# Editing an antibody Fv against a YlxR domain-containing protein

The target was a YlxR domain-containing protein from Bacillota.

Target sequence: MRNKKIPLRKCIITGERLPKGELLRIAYSKDGALTIDPTGKAPGRGFYIVKSVEACEKAKKKNAIFHQLKMPEQESFYDELIAYVKSLEESTNG

Starting Fv, with VH and VL each numbered sequentially: VH: QVQLQESGPGLVKPSETLSLTCTVSGFSISSSPYHWVRQAPGKGLEWLGVILFGSETLYNTPFTSRLTISVDTSKNQFSLKLSSVTAADTAVYYCARGSPFYMDHWGQGTLVTVSS VL: EIVLTQSPDFQSVTPKEKVTITCRASQSVKSLLHWYQQKPDQSPKLLIKHISELESGIPSRFSGSGSGTDFTLTINSLEAEDAATYYCQQSIILPPTFGQGTKLEIK

Predicted structure:
């Protein structure tokens, strides 16, 4: 059941609520700069996404992130996000 | 202002361990990615690895058996250790700050020569 | 691993000229292509990120373009201080890799 005391966060892409440690935090500033923040220590407001290449590629096709943030699309951020999440899959499997 | 400064011995004997430290001022080592990059004399740039937000490390594949990047948060420093060096490891070594994808601030670099 | 091949390796240039340097990737790097300048005896300096995004403090005579595998750095009215070696860098696949460099010298 979902009434555990483990802190949960919602993935902005899928809407799933997952333990915070299973998600990747993205920090952003008023100036529109987005930072991939795997430790949660980057300053600023943040949101969370699943660590899935497939989910991130779907988000790019739909522009789900910038549409939800009400910001102009940054294709380079999606490319960075996908490259980063791919590197996590390779490190885990290696 | 953010400043990065490399320090360590400029001469290392073959088969020994090359050890360098990067001291970061003006910014916390835990709040950004930090990289090591090297440049052999007259050659191009070679990425060695990154420490992400003071904890997770990623290494360039040929170096995974010889390279360690570590951090001392209390001194706001991160370090490079490269074991079993040869003359091919002679280079200028740079520490750099940036995103996981590019480096927007660089130290001045330090030449390390591997020679008997 | 992605190989980046720059052209030319070396170019002797005259101030006020338009200078073009190319970078070709062995496979698509999408938007994750960056340019650095390295003056003699200095550290590299980031000029352009994400193909065409000028870094703060970089003069507007520098511009970047391209897509996929073919990219160009342009200096639109060269100044003497632009004599340097220029490197492209990709970050779509770890490890990040650099082109071999293009050295510009003043004629």
């Amino acid at each position: 059941m979902r009434n555990k005391k483990i802190p949960l966060r919602k993935c902005i892409i899928t809407g799933e609520r997952l333990p915070k440690g299973e998600l990747l935090r993205i920090a952003y500033s008023k100036d529109g700069a987005l930072t991939i923040d795997p430790t949660g220590k980057a300053p600023g407001r943040g949101f969370y996404i699943v660590k899935s290449v497939e989910a991130c590629e779907k988000a790019k096709k739909k522009n789900a992130i910038f549409h939800q943030l009400k910001m102009p699309e940054q294709e380079s951020f999606y490319d960075e996000l996908i490259a980063y999440v791919k590197s996590l899959e390779e490190s885990t499997n290696g | 202002q953010v400043q990065l400064q490399e320090s360590g011995p400029g001469l290392v004997k073959p088969s020994e361990t090359l050890s360098l430290t990067c001291t970061v001022s003006g910014f916390s080592i835990s709040s950004s990615p930090y990289h090591w990059v090297r440049q052999a004399p007259g050659k191009g740039l070679e990425w060695l690895g990154v420490i992400l937000f003071g904890s997770e490390t990623l290494y360039n594949t040929p170096f995974t058996s010889r390279l360690t990047i570590s951090v001392d948060t209390s001194k706001n420093q991160f370090s490079l250790k490269l074991s079993s060096v040869t003359a091919a490891d002679t280079a200028v070594y740079y520490c750099a700050r940036g995103s996981p994808f590019y480096m927007d601030h660089w130290g001045q670099g330090t030449l390390v020569t591997v020679s008997s | 691993e992605i190989v980046l091949t720059q052209s030319p390796d070396f170019q002797s240039v005259t101030p006020k000229e338009k200078v073009t340097i190319t970078c070709r990737a062995s496979q698509s790097v999408k938007s994750l292509l960056h340019w650095y300048q390295q003056k003699p005896d200095q550290s590299p300096k980031l000029l352009i990120k994400h193909i065409s995004e000028l870094e703060s403090g970089i003069p507007s005579r520098f511009s970047g373009s391209g897509s996929g595998t073919d990219f160009t750095l342009t200096i639109n009215s060269l100044e003497a201080e632009d004599a340097a070696t220029y490197y492209c860098q990709q970050s779509i696949i770890l490890p990040p890799t650099f082109g071999q460099g293009t050295k510009l010298e003043i004629k």

All structures and binding outcomes described here were predicted by computation, and none was measured.

## Variant 1: VH F53R

VH Phe53 in CDR-H2, which rested against target Ile36, Asp37, Pro38 and Thr39, became arginine. F53R was predicted to destabilize the complex severely relative to the starting design, which remained the baseline. The variant could not be placed reliably on the target. A flexible, charged side chain was probably a poor substitute for a ring lying over nonpolar Ile36 and Pro38.

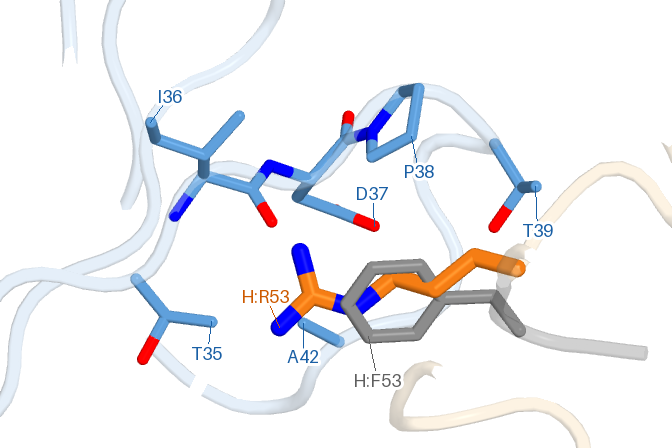
VH F53R laid onto the earlier pose near target Ile36 to Thr39, with the old side chain gray, the new one orange and target residues blue. Only one of the repeated predictions is pictured each time, with dashes for its possible hydrogen bonds; the text counts only contacts that most of the models share.

## Variant 2: VH F53I

Isoleucine replaced the same VH Phe53 ring over target Ile36 to Thr39. According to the prediction, the F53I variant bound far worse than the baseline, and it was dropped. No dependable binding geometry emerged. Isoleucine is nonpolar but smaller and branched near the backbone, so hydrophobicity alone did not seem to be enough here.

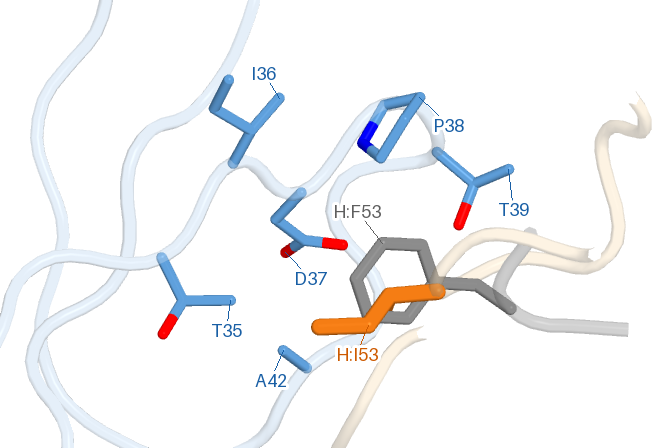
VH F53I beside target Ile36, Asp37, Pro38 and Thr39.

## Variant 3: VH F53L

VH Phe53, covering that same stretch of target strand and loop, was changed to leucine. The prediction for F53L was a probable large impairment, and the baseline stood. The pose was again uncertain. With both aliphatic replacements faring badly, the starting pose appeared to need the size or flat face of an aromatic ring.

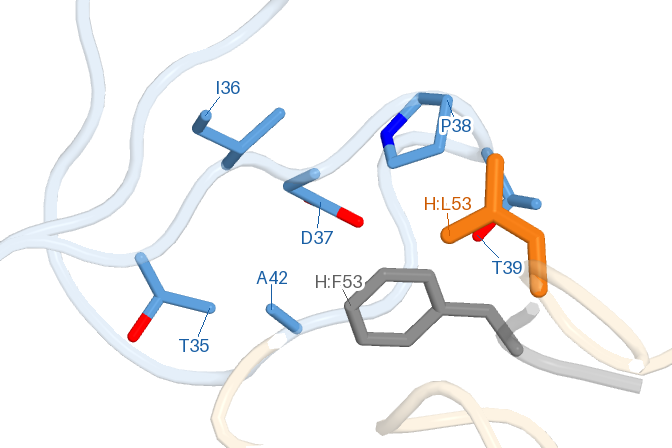
VH F53L laid onto the earlier pose, with target Ile36, Asp37, Pro38 and Thr39.

## Variant 4: VL S31K

Lysine replaced VL Ser31 in CDR-L1, which touched target Ser76 and hydrogen-bonded to target Asp79 through both backbone and side chain. The computed outcome was a strongly destabilized complex, so S31K was discarded. There was no trustworthy pose to inspect. Although lysine could in principle pair with Asp79, its length probably did not suit a site where serine bonded at close range.

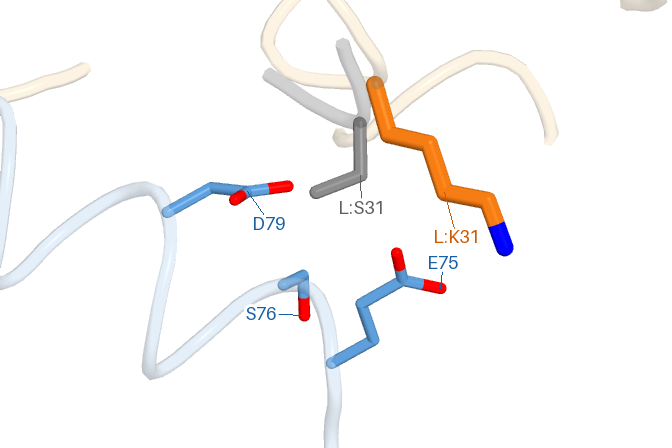
VL S31K with target Glu75, Ser76 and Asp79.

## Variant 5: VH F101N

VH Phe101 in CDR-H3, nestled against target Ile36, Glu80 and Tyr84, became asparagine. The F101N variant was predicted to bind far more weakly than the baseline and was not kept. Its position on the target was unresolved. A small polar amide presumably could not fill the space that the ring had occupied between the target's strand and helix.

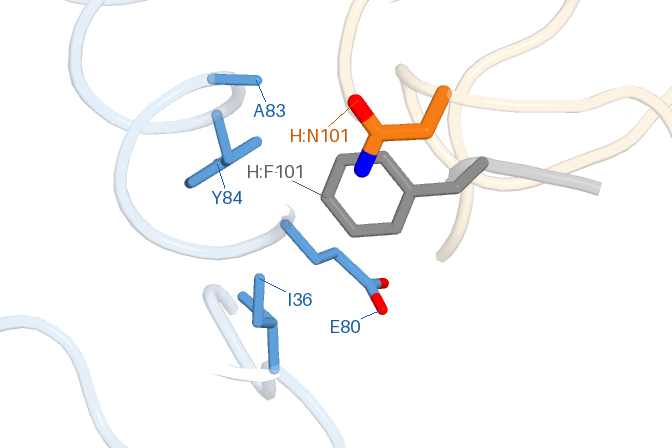
VH F101N among target Ile36, Glu80, Ala83 and Tyr84.

## Variant 6: VL H50L

VL His50 in CDR-L2 lay against target Ser76 and hydrogen-bonded to target Glu80, and this edit made it leucine. H50L was modelled as a probable major impairment, leaving the baseline as it was. No convincing pose was found. Leucine's side chain cannot form hydrogen bonds, so the edit may have cost the Glu80 carboxylate a needed partner.

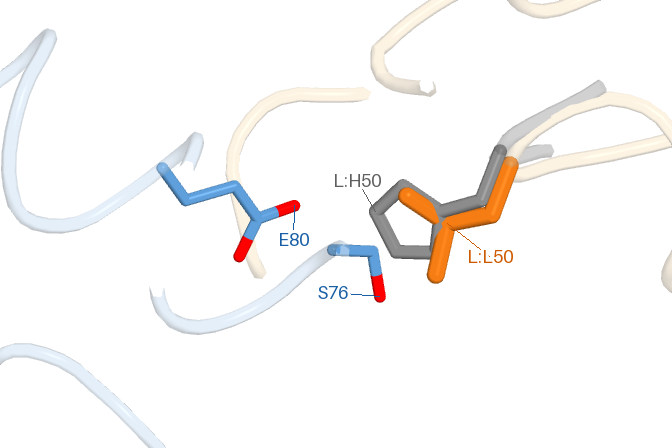
VL H50L laid onto the earlier pose, beside target Ser76 and Glu80.

## Variant 7: VH L52H

Histidine replaced VH Leu52, a CDR-H2 residue that leaned on target Tyr84. L52H was predicted to stabilize the complex, and this variant became the baseline.

VH His52 reached target Pro38 as well as Tyr84, and the pose shifted. VH Pro100 came against target Glu80 and Tyr84, VH Phe101 left target Ile36 and Glu80 and picked up Ser87, and VH Phe53 lost target Thr39. The flat imidazole may have fitted between the target's loop and helix better than leucine did, though the gain could also have come from the wider rearrangement.

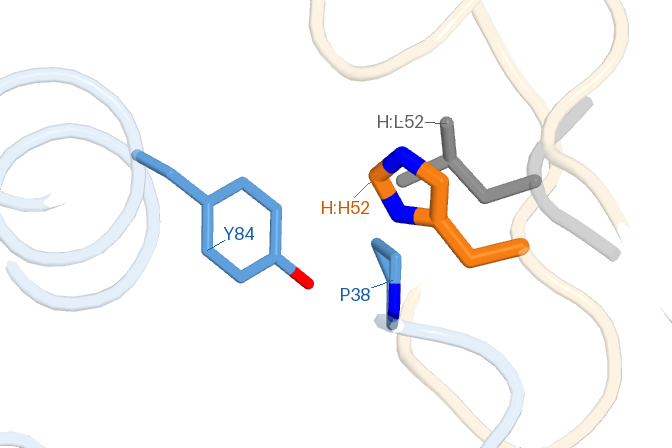
VH L52H with target Pro38 and Tyr84.

## Variant 8: VH P100N

VH Pro100 in CDR-H3, now in contact with target Glu80 and Tyr84, became asparagine. By the prediction, the P100N variant bound worse than the baseline, so proline stayed.

VH Asn100 touched and hydrogen-bonded to Glu80 but no longer met Tyr84. As the pose moved, VH Phe53 gained target Thr35 and Asp37, while VH Phe101 lost target Ser87. The new hydrogen bond apparently did not repay the loss of nonpolar contact with Tyr84.

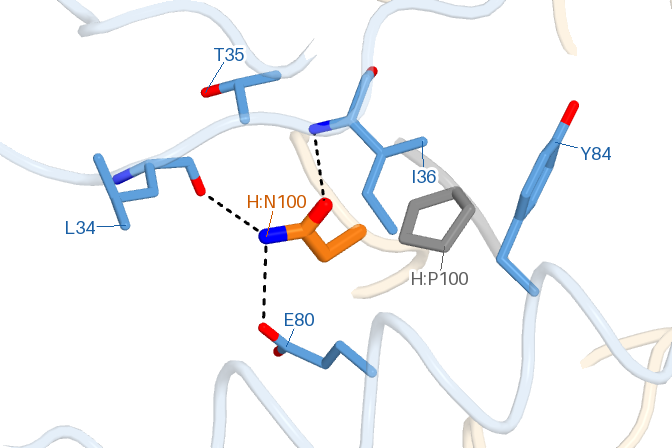
VH P100N near target Ile36, Glu80 and Tyr84.

## Variant 9: VH S32R

VH Ser32 in CDR-H1, which only grazed target Thr39, was changed to arginine. S32R came out of the prediction as a probable wash and was not carried forward. The arginine found no consistent partner on the target, which suggested that this position lay too near the rim for added length or charge to matter.

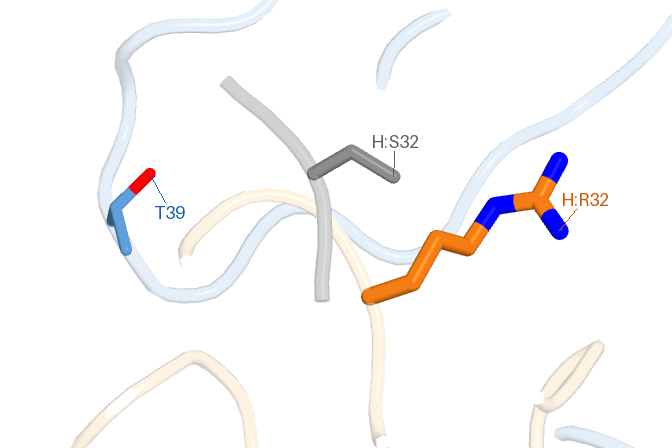
VH S32R near target Thr39.

## Variant 10: VH F53Y

Tyrosine replaced VH Phe53, which in the current baseline lay against target Lys41. F53Y left the predicted stability of the complex about unchanged, and phenylalanine was retained. VH Tyr53 brushed target Thr39 and Lys41. This tolerance fitted a preference for an aromatic ring, but the nonaromatic replacements had been tried before L52H shifted the pose, so the comparison was indirect.

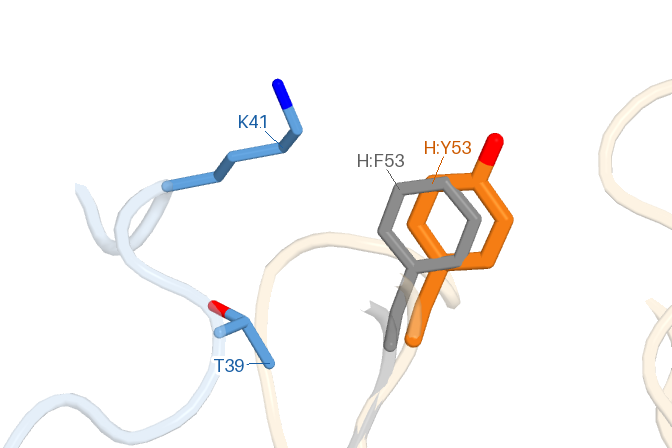
VH F53Y with target Thr39 and Lys41.

## Variant 11: VH P33D

VH Pro33 in CDR-H1, which sat against target Pro38, became aspartate. The P33D variant was computed to bind far worse than the baseline and was set aside.

VH Asp33 made no lasting target contact, and VH Phe101 lost target Tyr84, although VH Leu58 gained target Ser87. A carboxylate was probably ill suited to the nonpolar Pro38 ring, and removing proline may also have loosened CDR-H1.

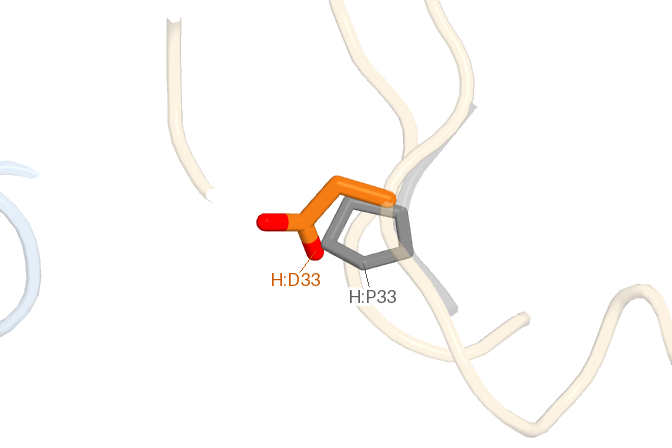
VH P33D, with the old binder laid onto the new pose and no target residue close enough to draw.

## Variant 12: VH P100F

Phenylalanine replaced VH Pro100, the CDR-H3 residue resting on target Glu80 and Tyr84. P100F was a probable improvement in predicted binding, and the baseline became VH L52H + P100F.

The pose shifted, with VH Phe100 lying against target Pro38 and Tyr84. Neighboring VH Phe101 returned to target Ile36 and Glu80 and gave up Tyr84 and Ser87. The larger ring likely helped by spanning the nonpolar surfaces of loop and helix. That reading also fitted asparagine, which had lost Tyr84 and fared worse than proline.

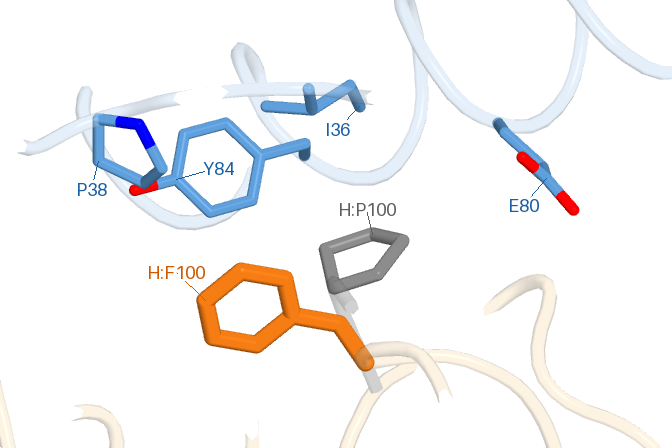
VH P100F among target Ile36, Pro38, Glu80 and Tyr84.

## Variant 13: VH Y34W

VH Tyr34 in CDR-H1, which had no persistent contact with the target, became tryptophan. The modelled complex was about as stable with Y34W as without it, and the edit was not adopted. Tryptophan did not engage the target either, so the exchange of aromatic rings probably took place outside the binding surface.

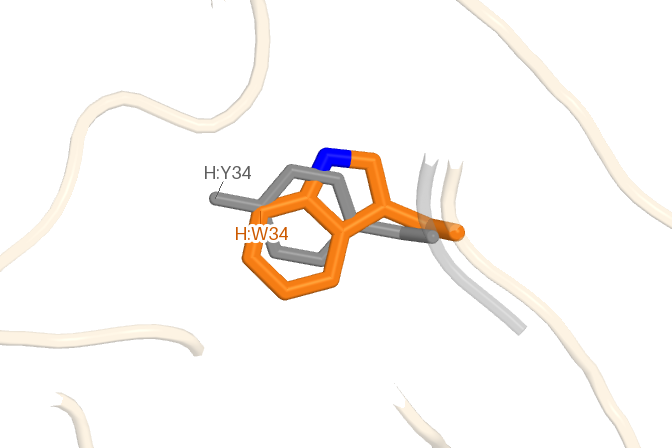
VH Y34W, with no target residue near enough to be shown.

## Variant 14: VL I92T

Threonine replaced VL Ile92 in CDR-L3, which lightly touched target Asp79 and Ala83. According to the prediction, the I92T variant bound much like the baseline, which was kept. VL Thr92 retained only a glancing contact with Ala83. The isoleucine had apparently contributed little, leaving room for a smaller, more polar residue.

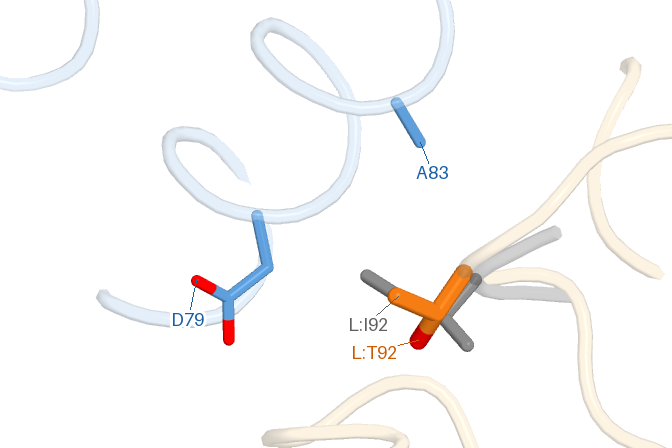
VL I92T beside target Asp79 and Ala83.

## Variant 15: VL L32T

VL Leu32 in CDR-L1, packed against target Asp79 and Glu80, was changed to threonine. The computed verdict on L32T was a probable severe impairment, so leucine stayed.

VL Thr32 kept Asp79 but lost Glu80. New packing of VH Phe101 on target Tyr84 and of VL His50 on target Glu80 did not compensate. Even acidic residues offer methylene groups to pack against, and threonine was probably too short to cover them as leucine had.

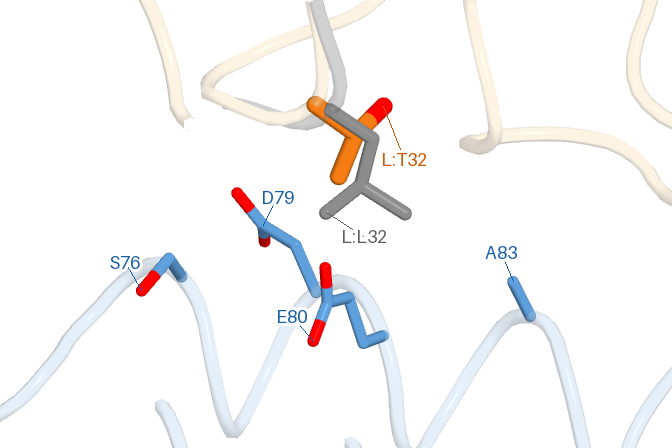
VL L32T with target Ser76, Asp79, Glu80 and Ala83.

## Variant 16: VH S55Y

VH Ser55 in CDR-H2, which touched target Pro38, became tyrosine. S55Y was predicted to destabilize the complex and was not retained.

VH Tyr55 kept Pro38, reached target Tyr84 and Leu88, and hydrogen-bonded to Tyr84. Elsewhere, VH His52 gained target Thr39, VH Phe101 gained Tyr84, and VH Glu56 hydrogen-bonded to target Ser91. These added contacts did not explain the result, though accommodating the bulky ring may have carried a cost.

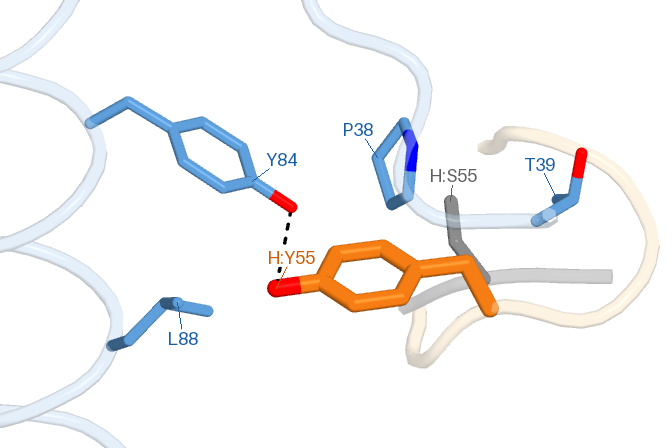
VH S55Y near target Pro38, Thr39, Tyr84 and Leu88.

## Variant 17: VL S31K

Lysine was tried at VL Ser31 in the current baseline, where the serine still touched target Ser76 and hydrogen-bonded to target Asp79. The S31K variant was predicted to bind far worse than the baseline and was rejected.

This time a pose could be read: VL Lys31 only skimmed target Glu75 and Asp79, and the hydrogen bonds were gone. Similar results in both backgrounds suggested that close hydrogen-bond geometry mattered more here than an opposite charge.

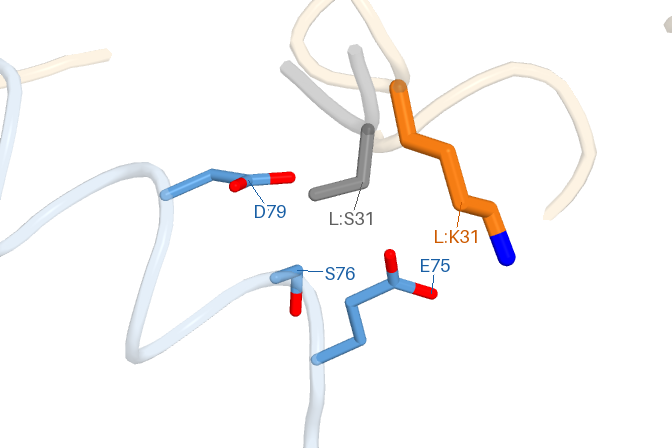
VL S31K beside target Glu75, Ser76 and Asp79.

## The resulting design

The best design was VH L52H + P100F, with VL unchanged. Its predicted binding was far better than that of the starting design, and its interface was modelled with moderate confidence.

Final Fv: VH: QVQLQESGPGLVKPSETLSLTCTVSGFSISSSPYHWVRQAPGKGLEWLGVIHFGSETLYNTPFTSRLTISVDTSKNQFSLKLSSVTAADTAVYYCARGSFFYMDHWGQGTLVTVSS VL: EIVLTQSPDFQSVTPKEKVTITCRASQSVKSLLHWYQQKPDQSPKLLIKHISELESGIPSRFSGSGSGTDFTLTINSLEAEDAATYYCQQSIILPPTFGQGTKLEIK

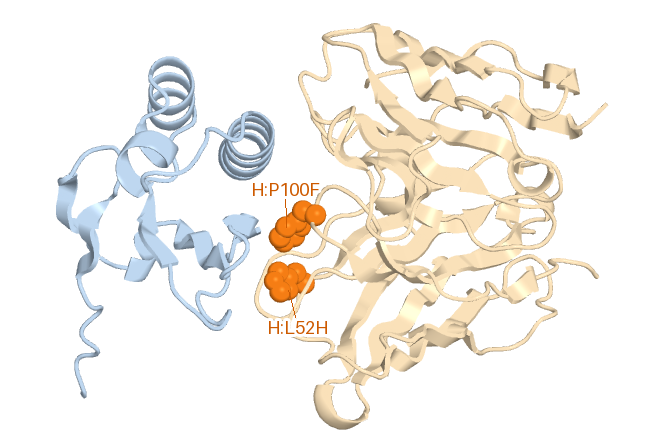
The whole final complex, with the target pale blue, the binder pale orange and the side chains from VH L52H + P100F as orange spheres.

## What the predictions favored

Over target Ile36, Pro38 and Tyr84, the predictions favored rings supplied by VH. His52 lay on Pro38, Phe100 bridged Pro38 and Tyr84, and Phe101 covered Ile36 along with target Glu80. Around these, they preferred proline to aspartate at VH 33 and small serine to tyrosine at VH 55. An aromatic residue remained the safest choice at VH 53, although it was not among the main final contacts.

Along the acidic helix, they favored close-fitting VL partners: Ser31 hydrogen-bonded to target Asp79, His50 hydrogen-bonded to target Glu80, and nonpolar Leu32 lay across both. VL Lys30 also touched Asp79 but sat near the like charge of target Lys60, and no edit tested it.

The predictions argued against small polar residues at VH 100 and 101, arginine or aliphatic residues at VH 53, lysine at VL 31, a shorter polar residue at VL 32, and loss of the hydrogen-bonding group at VL 50. The peripheral edits at VH 32, VH 34 and VL 92 made little difference. Extra contacts or a complementary charge did not by themselves improve predicted binding, which was best when rings covered the nonpolar patch and the hydrogen bonds to the acidic helix stayed intact.